Student: The target is a cupin type-2 domain-containing protein from Chloroflexota, possibly just one domain of it: MKVFHLPESVKFDQHRPHAEPLHVDKMGRVLLFGLRPGQTVAEHSAPSSPVYIVVLSGKGIFTGGDGIEHVLGPGAMLVINPDESHAIRALEDALTFVAILHGSPWS

The starting design is a helical minibinder: MSVSELKSEIRRYAKLFLKIADETDDEEIKDRVLKTNAAIYIDYISDDKEALASAVEKASKAYTEAIARLQ

Predicted complex (target, then binder):
Amino acid sequence: MKVFHLPESVKFDQHRPHAEPLHVDKMGRVLLFGLRPGQTVAEHSAPSSPVYIVVLSGKGIFTGGDGIEHVLGPGAMLVINPDESHAIRALEDALTFVAILHGSPWS
Amino acid sequence: MSVSELKSEIRRYAKLFLKIADETDDEEIKDRVLKTNAAIYIDYISDDKEALASAVEKASKAYTEAIARLQ
Repeated sequence: MKVFHLPESVKFDQHRPHAEPLHVDKMGRVLLFGLRPGQTVAEHSAPSSPVYIVVLSGKGIFTGGDGIEHVLGPGAMLVINPDESHAIRALEDALTFVAILHGSPWS
Repeated sequence: MSVSELKSEIRRYAKLFLKIADETDDEEIKDRVLKTNAAIYIDYISDDKEALASAVEKASKAYTEAIARLQ
């Protein structure tokens, strides 16, 4: 059993989003994201894996396959379907969230 | 190198890391290659040539260290 105290473990990069792998194995991965204000995770999809996201702090714009922008903050949870295109942008505050995949996004 | 070529290199390393993790009994190597695989993905989805070049460099270093340790 591994225990993490979030968001205290969040790291940020000056120039681009930081993805900290908290746990990675053959069954999936748990990633802790830190985005400085205005940073974006570019539009992409995760083939053959859903993505489960829980927002921890800050606010961001989350856009899914339908192109509808959702402004989400702490406590929001979303499910991104396999192969569904999505993008993320941090607003005025640093955005932190956990992303859980139960496959590899590499394919 | 072009963006396309850099992305192809990163993808090649990502697959090598998964293979190493499957084949090794060295838990330190397994952890390192899986974490590198996860960390370079955000750079991979970027069209930023500098981020892609940095990811290739990180991946190359991690691969070289893993191979040297496994010998």

What is the site like?

Tutor: It combines target strand residues, including Ala19, Pro21, Val24, Arg29 and Phe33, with loop residues such as Arg16, His44, Pro105 and Trp106. The binder's second helix makes most of the contacts, while its first helix helps surround Trp106 and its third reaches Arg16. All structures and outcomes here come from computed predictions, and none is measured.

Student: With the starting design as the template, what do K35W and D43W do?

Tutor: Predicted affinity is essentially unchanged, so the template stays. Lys35 touches the target's Pro21, while Trp35 spreads from Pro21 through Val24. Trp43 gives up the faint contact of Asp43 with the target's Arg16. Other contacts come and go, so the gains may simply offset the losses.

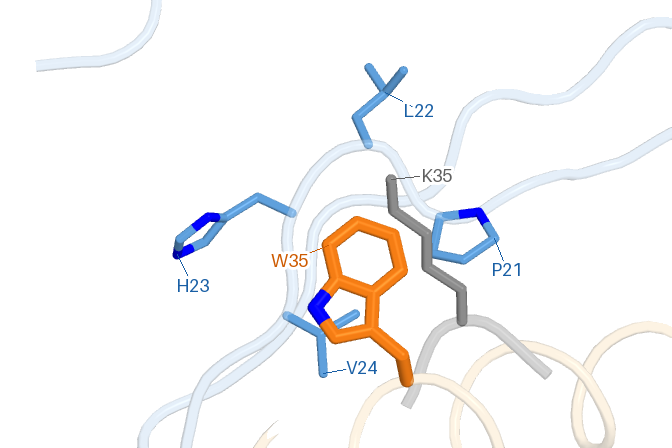
K35W beside the target's Pro21, Leu22, His23 and Val24, with the old side chain gray, the new one orange and target residues blue. These views use one predicted model apiece and draw its polar contacts as dashes; only those that persist from model to model count as bonds in the text.

Student: What about A38Y with I40D?

Tutor: The pair is predicted to weaken binding, and the mutant has no reliable placement. In the template, Ala38 rests against the target's Pro21 and Ile40 against its Trp106. Tyrosine may be too bulky there, or aspartate too polar for the indole ring.

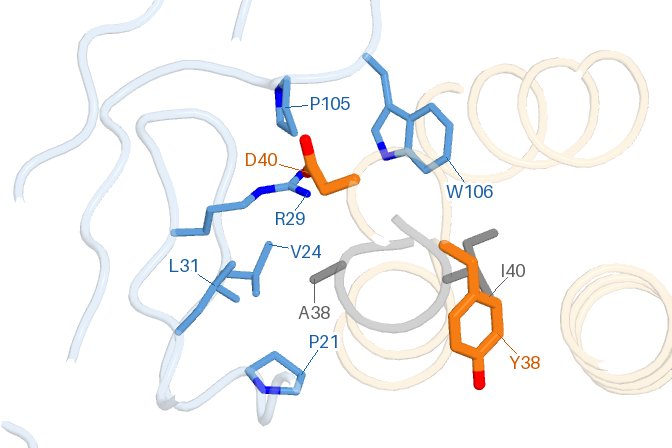
A38Y and I40D, overlaid on the template's pose, near the target's Pro21, Val24 and Trp106.

Student: And Y41L with D43A?

Tutor: They are predicted to destabilize the complex, leaving its arrangement uncertain. Tyr41 touches the target's His44, Pro105 and Trp106 and hydrogen-bonds to the backbone of its Ser45. Leucine has neither ring nor hydroxyl, which plausibly matters more than trimming Asp43, whose contact is marginal.

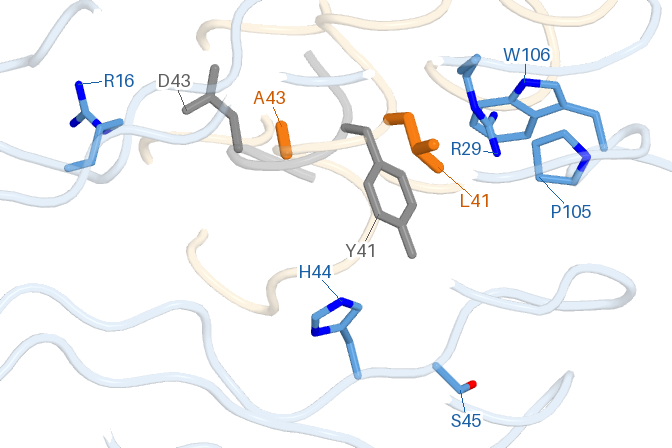
Y41L and D43A with the target's Arg16, His44, Ser45, Pro105 and Trp106.

Student: How do L34E and A39L fare?

Tutor: Predicted affinity decreases, and no dependable pose emerges. Leu34 lies against the target's Val24, and Ala39 grazes its Ala19. Glutamate might be repelled by the target's nearby Asp25, or leucine might crowd position 39.

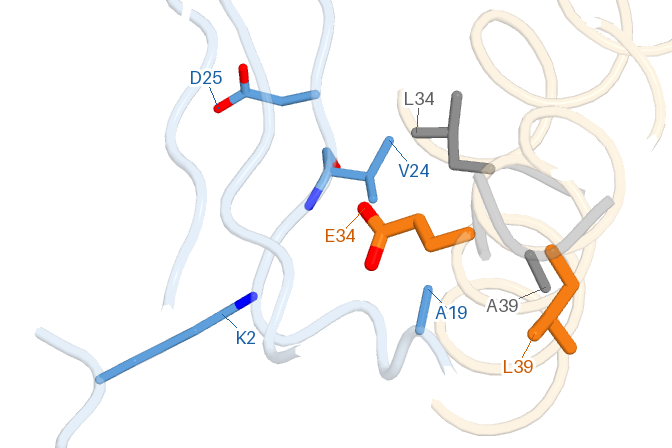
L34E and A39L near the target's Ala19, Val24 and Asp25.

Student: Suppose the changes are L34N and I40V.

Tutor: Predicted binding stays about level, and the template is retained. Asn34 still meets the target's Val24, and Val40 its Trp106. The binder's Asn37 loses a hydrogen bond to the target's Arg29, while its Lys15 reaches Trp106. Apparently position 34 can accept a neutral polar group, and position 40 a smaller hydrophobic one.

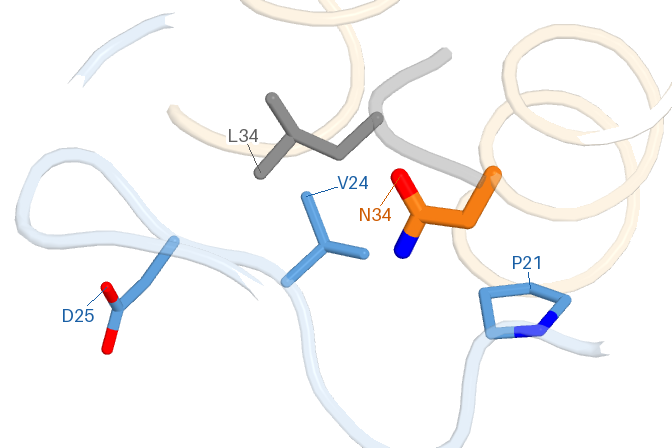
L34N beside the target's Pro21, Val24 and Asp25.

Student: What happens with L34V, N37S, D43Q and Y44M?

Tutor: This is a predicted loss, with no trustworthy pose. The template's Asn37 hydrogen-bonds to the target's Arg29 and Trp106, and its Tyr44 also leans on Trp106. Altering both could loosen that tryptophan's surroundings, though the changes facing the target's Val24 and Arg16 may contribute.

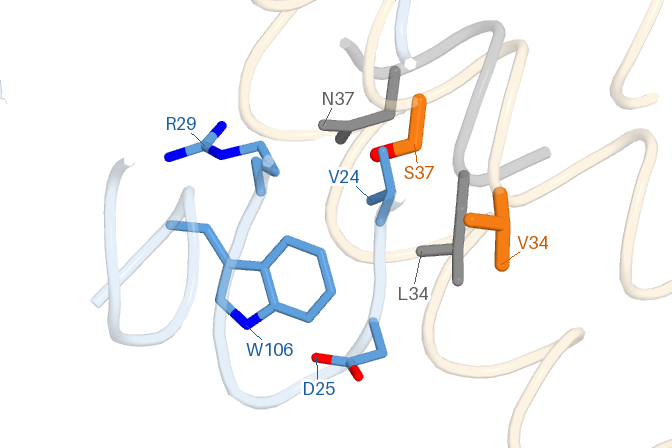
N37S and L34V with the target's Val24, Asp25, Arg29 and Trp106.

Student: What do L18I and S54D do?

Tutor: They are predicted to strengthen binding, and this mutant becomes the template. Ser54, in the third helix, has no lasting target contact, whereas Asp54 forms a salt bridge with the target's Arg16. Ile18 drops the faint contacts of Leu18 with the target's Arg29 and Ser104. The charge pair is the likelier cause, although it isn't tested alone.

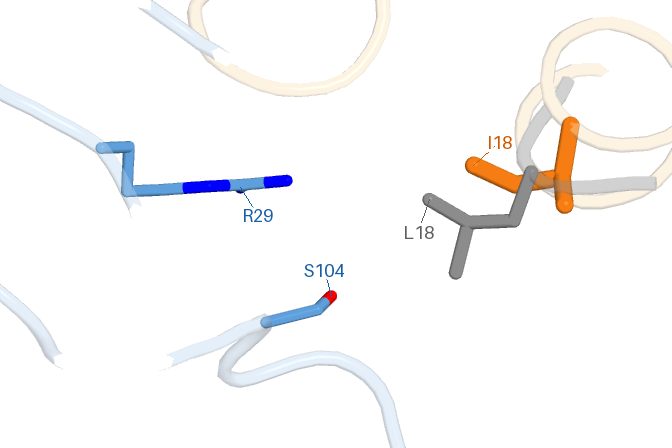
L18I near the target's Arg29 and Ser104.

Student: And N37G with Y41H?

Tutor: Predicted affinity increases greatly, so both changes join the template. Gly37 gives up the side-chain hydrogen bonds of Asn37 to the target's Arg29 and Trp106, but keeps the backbone bond to Trp106. His41, like tyrosine, touches the target's Pro105 and Trp106. The binder's Lys35 and Ala38 now reach the target's Val24. Smaller residues may let the helix settle closer, which could repay glycine's usual cost to a helix.

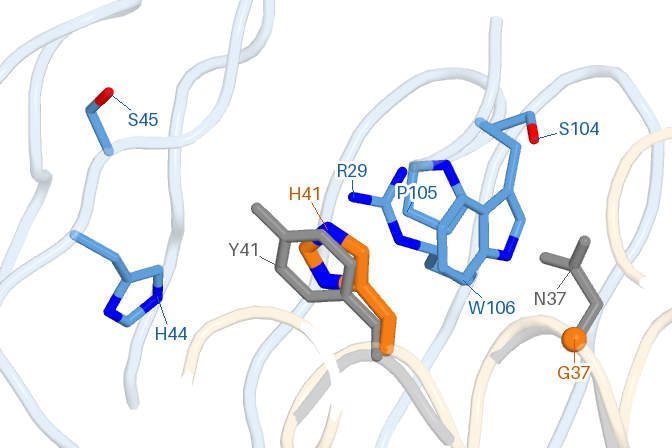
Y41H and N37G with the target's Arg29, His44, Pro105 and Trp106.

Student: How about K35F and G37Y?

Tutor: They are predicted to weaken binding sharply, and the pose becomes unreliable. Lys35 spans the target's Pro21 and Val24, and tryptophan was tolerated there earlier. Suspicion therefore falls on Tyr37, which adds a large ring where the binder's backbone bonds to the target's Trp106.

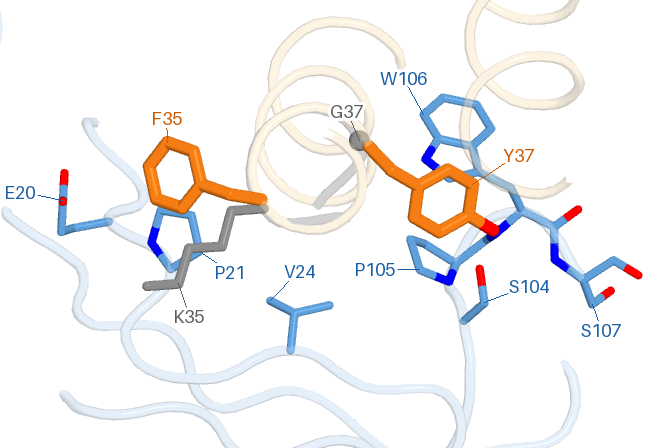
K35F and G37Y, overlaid on the template's pose, near the target's Pro21, Val24 and Trp106.

Student: What comes of A38R, I40R, D43L and D54N?

Tutor: A large predicted loss, without a credible placement. Arginines replace Ala38, against the target's Val24, and Ile40, at the edge of its Trp106, putting long charged chains beside nonpolar surfaces. The other changes remove both negative charges near the target's Arg16, including its salt-bridge partner. Any of these could hurt.

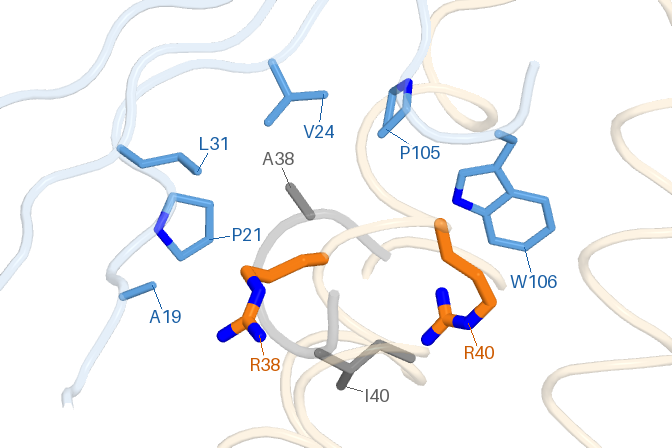
A38R and I40R near the target's Pro21, Val24, Leu31 and Trp106.

Student: And Y44F with I45R?

Tutor: The mutant is predicted to destabilize the complex. Phe44 keeps tyrosine's contact with the target's Trp106. Arg45 touches the target's His44, as isoleucine does, and adds hydrogen bonds to it and to the Ser45 backbone. However, the binder's Ile42 leaves the target's Phe33 and Val41, and Lys35 leaves Val24. The new polar bonds may not make up for that lost packing.

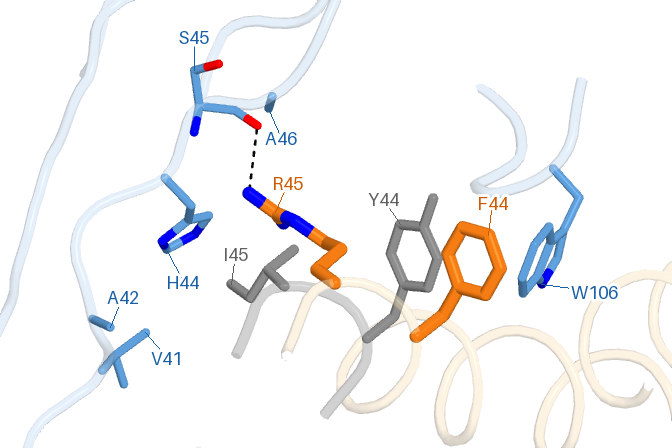
I45R and Y44F with the target's Val41, His44, Ser45 and Trp106.

Student: What about L34F, K35I, A38P and I40M?

Tutor: Predicted affinity decreases steeply, and the binder's position is unresolved. The first three changes all replace residues touching the target's Val24, while Ile40 only brushes its Trp106. Proline is a natural suspect because it disrupts backbone hydrogen bonding in a helix, here right beside the binder's Gly37.

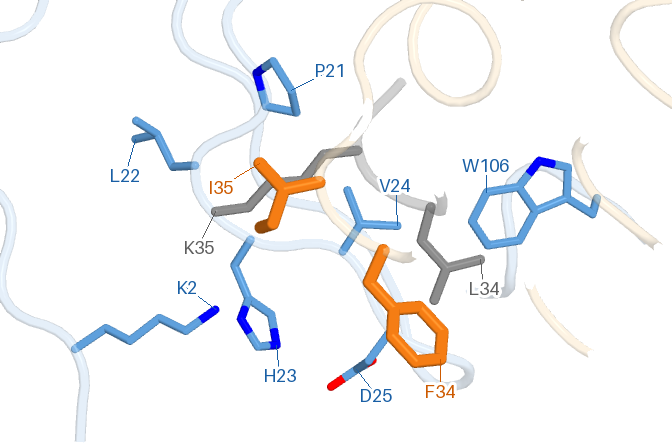
L34F and K35I near the target's Pro21, Val24 and Asp25.

Student: How do F17L, I42V, A51W and I67M turn out?

Tutor: They are predicted to stabilize the complex, and all four enter the template. Val42 keeps isoleucine's contacts with the target's Phe33 and Val41 and adds Ala19. Ala51 touches only the target's Arg16, while Trp51 also covers Pro17. The binder's Asp43 now forms a salt bridge with Arg16 too. Positions 17 and 67 have no steady target contact before or after. A snugger fit around Arg16 and Phe33 could explain the gain, but no single change can claim it.

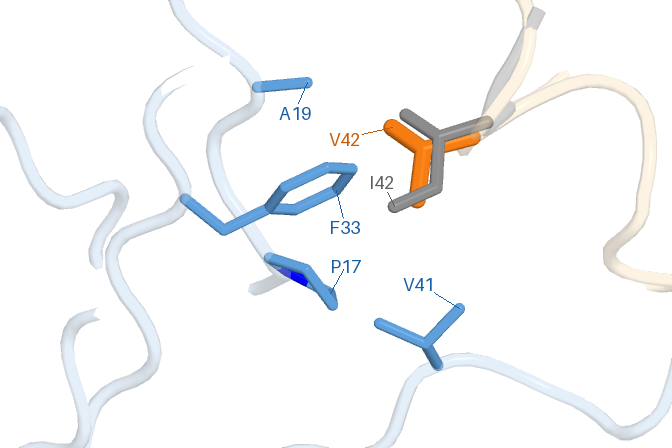
I42V among the target's Pro17, Ala19, Phe33 and Val41.

Student: What do L34M, Y44W, I45V and K58M do?

Tutor: They bring a predicted loss. Met34 keeps the target's Val24 and adds Asp25, while Trp44 and Val45 retain their partners, the target's Trp106 and His44. Met58 even removes a positive charge near the target's Arg16. The binder's Val42 does lose the target's Val41, but the contacts don't clearly explain the result.

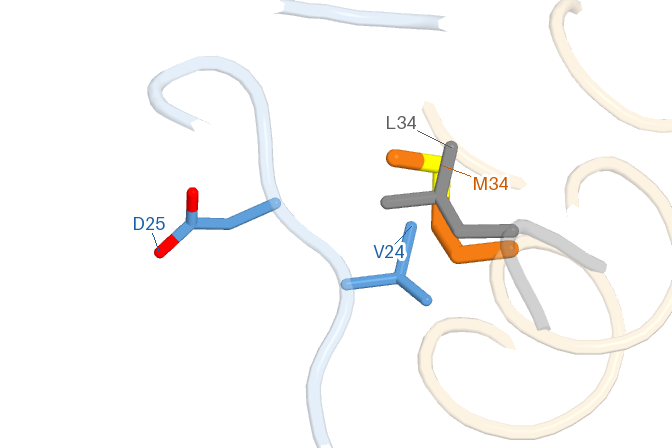
L34M beside the target's Val24 and Asp25.

Student: And L34K with K35L?

Tutor: This swap is predicted to weaken binding greatly, leaving no dependable pose. In the template, both residues touch the target's Val24, and Lys35 also meets its Pro21. Since asparagine was tolerated at 34 while glutamate and lysine appear in losing mutants, charge may suit that position poorly. Leu35 could also be responsible.

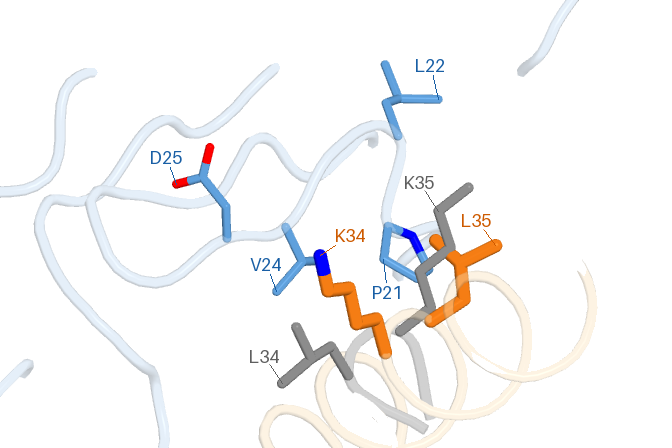
K35L and L34K near the target's Pro21, Leu22, Val24 and Asp25.

Student: What happens with A14I, H41Q, Y44F and K58S?

Tutor: Predicted affinity decreases markedly. Ile14, Gln41 and Phe44 all still touch the target's Trp106, and Ser58 removes the like charge near its Arg16. Yet the binder's Ile18 and Ile40 lose Trp106, and its Val42 loses the target's Val41. Extra bulk at 14 or the missing ring at 41 may shift how the tryptophan sits.

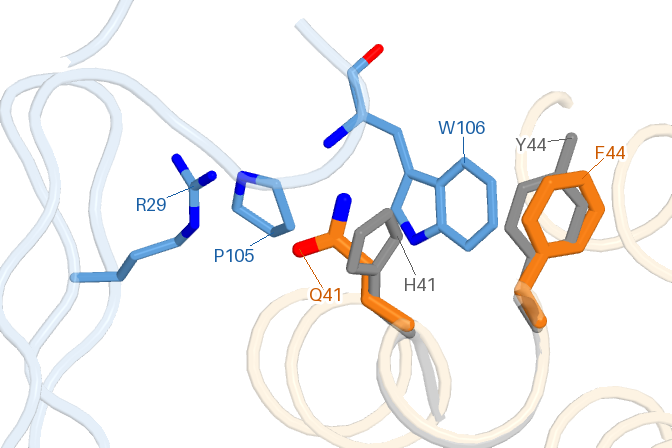
H41Q and Y44F with the target's Arg29, Pro105 and Trp106.

Student: How about G37N, V42F, W51A and D54S?

Tutor: They are predicted to destabilize the complex severely. Asn37 only grazes the target's Trp106, without glycine's backbone hydrogen bond. Ala51 no longer reaches the target's Pro17, and both salt bridges to its Arg16 disappear. Phe42 keeps valine's contacts and adds Pro17, evidently without compensating. Three changes undo parts of earlier gains, which fits their mattering but doesn't separate them.

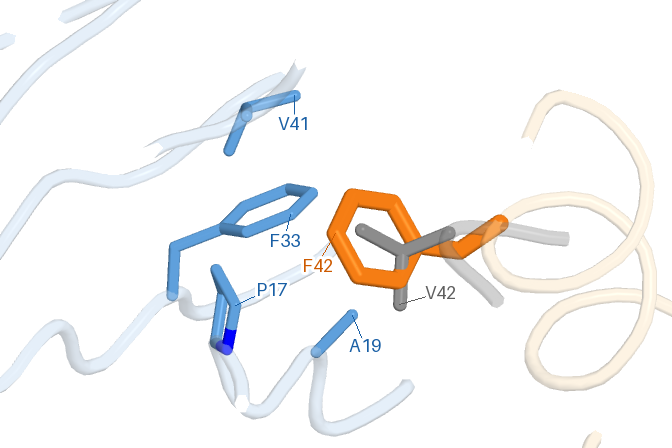
V42F among the target's Pro17, Ala19, Phe33 and Val41.

Student: Which design comes out best overall?

Tutor: The template carrying F17L, L18I, N37G, Y41H, I42V, A51W, S54D and I67M, a large predicted gain over the start, with a confidently modelled interface: MSVSELKSEIRRYAKLLIKIADETDDEEIKDRVLKTGAAIHVDYISDDKEWLADAVEKASKAYTEAMARLQ

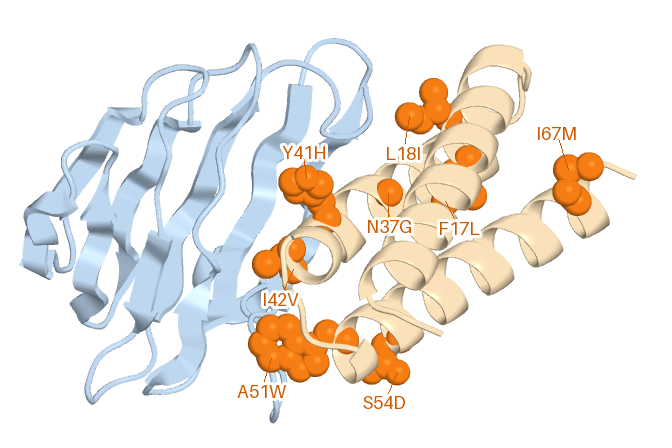
The whole final complex, with the target pale blue, the binder pale orange and side chains that differ from the start as orange spheres.

Student: So what does this target want from a binder?

Tutor: The predictions favor enclosing the target's Trp106 with nonpolar side chains at binder positions 10, 14, 18 and 40, rings at 41 and 44, and a backbone hydrogen bond from 37. Glycine at 37 together with histidine at 41 gives the largest predicted gain.

Along the target's strands, they favor an uncharged residue at 34 against Val24, alanine at 38 against Pro21 and Val24, and valine at 42 against Ala19, Phe33 and Val41. Around the target's Arg16, they favor aspartates at 43 and 54 and tryptophan at 51, while isoleucine at 45 meets its His44.

They disfavor bulk at 37 or 38, proline within the second helix, charge at 34 or 40, and removing the acidic partners of Arg16. Because the changes always come in groups, each preference is an inference. Extra contacts alone don't ensure a predicted gain, especially when existing packing is lost.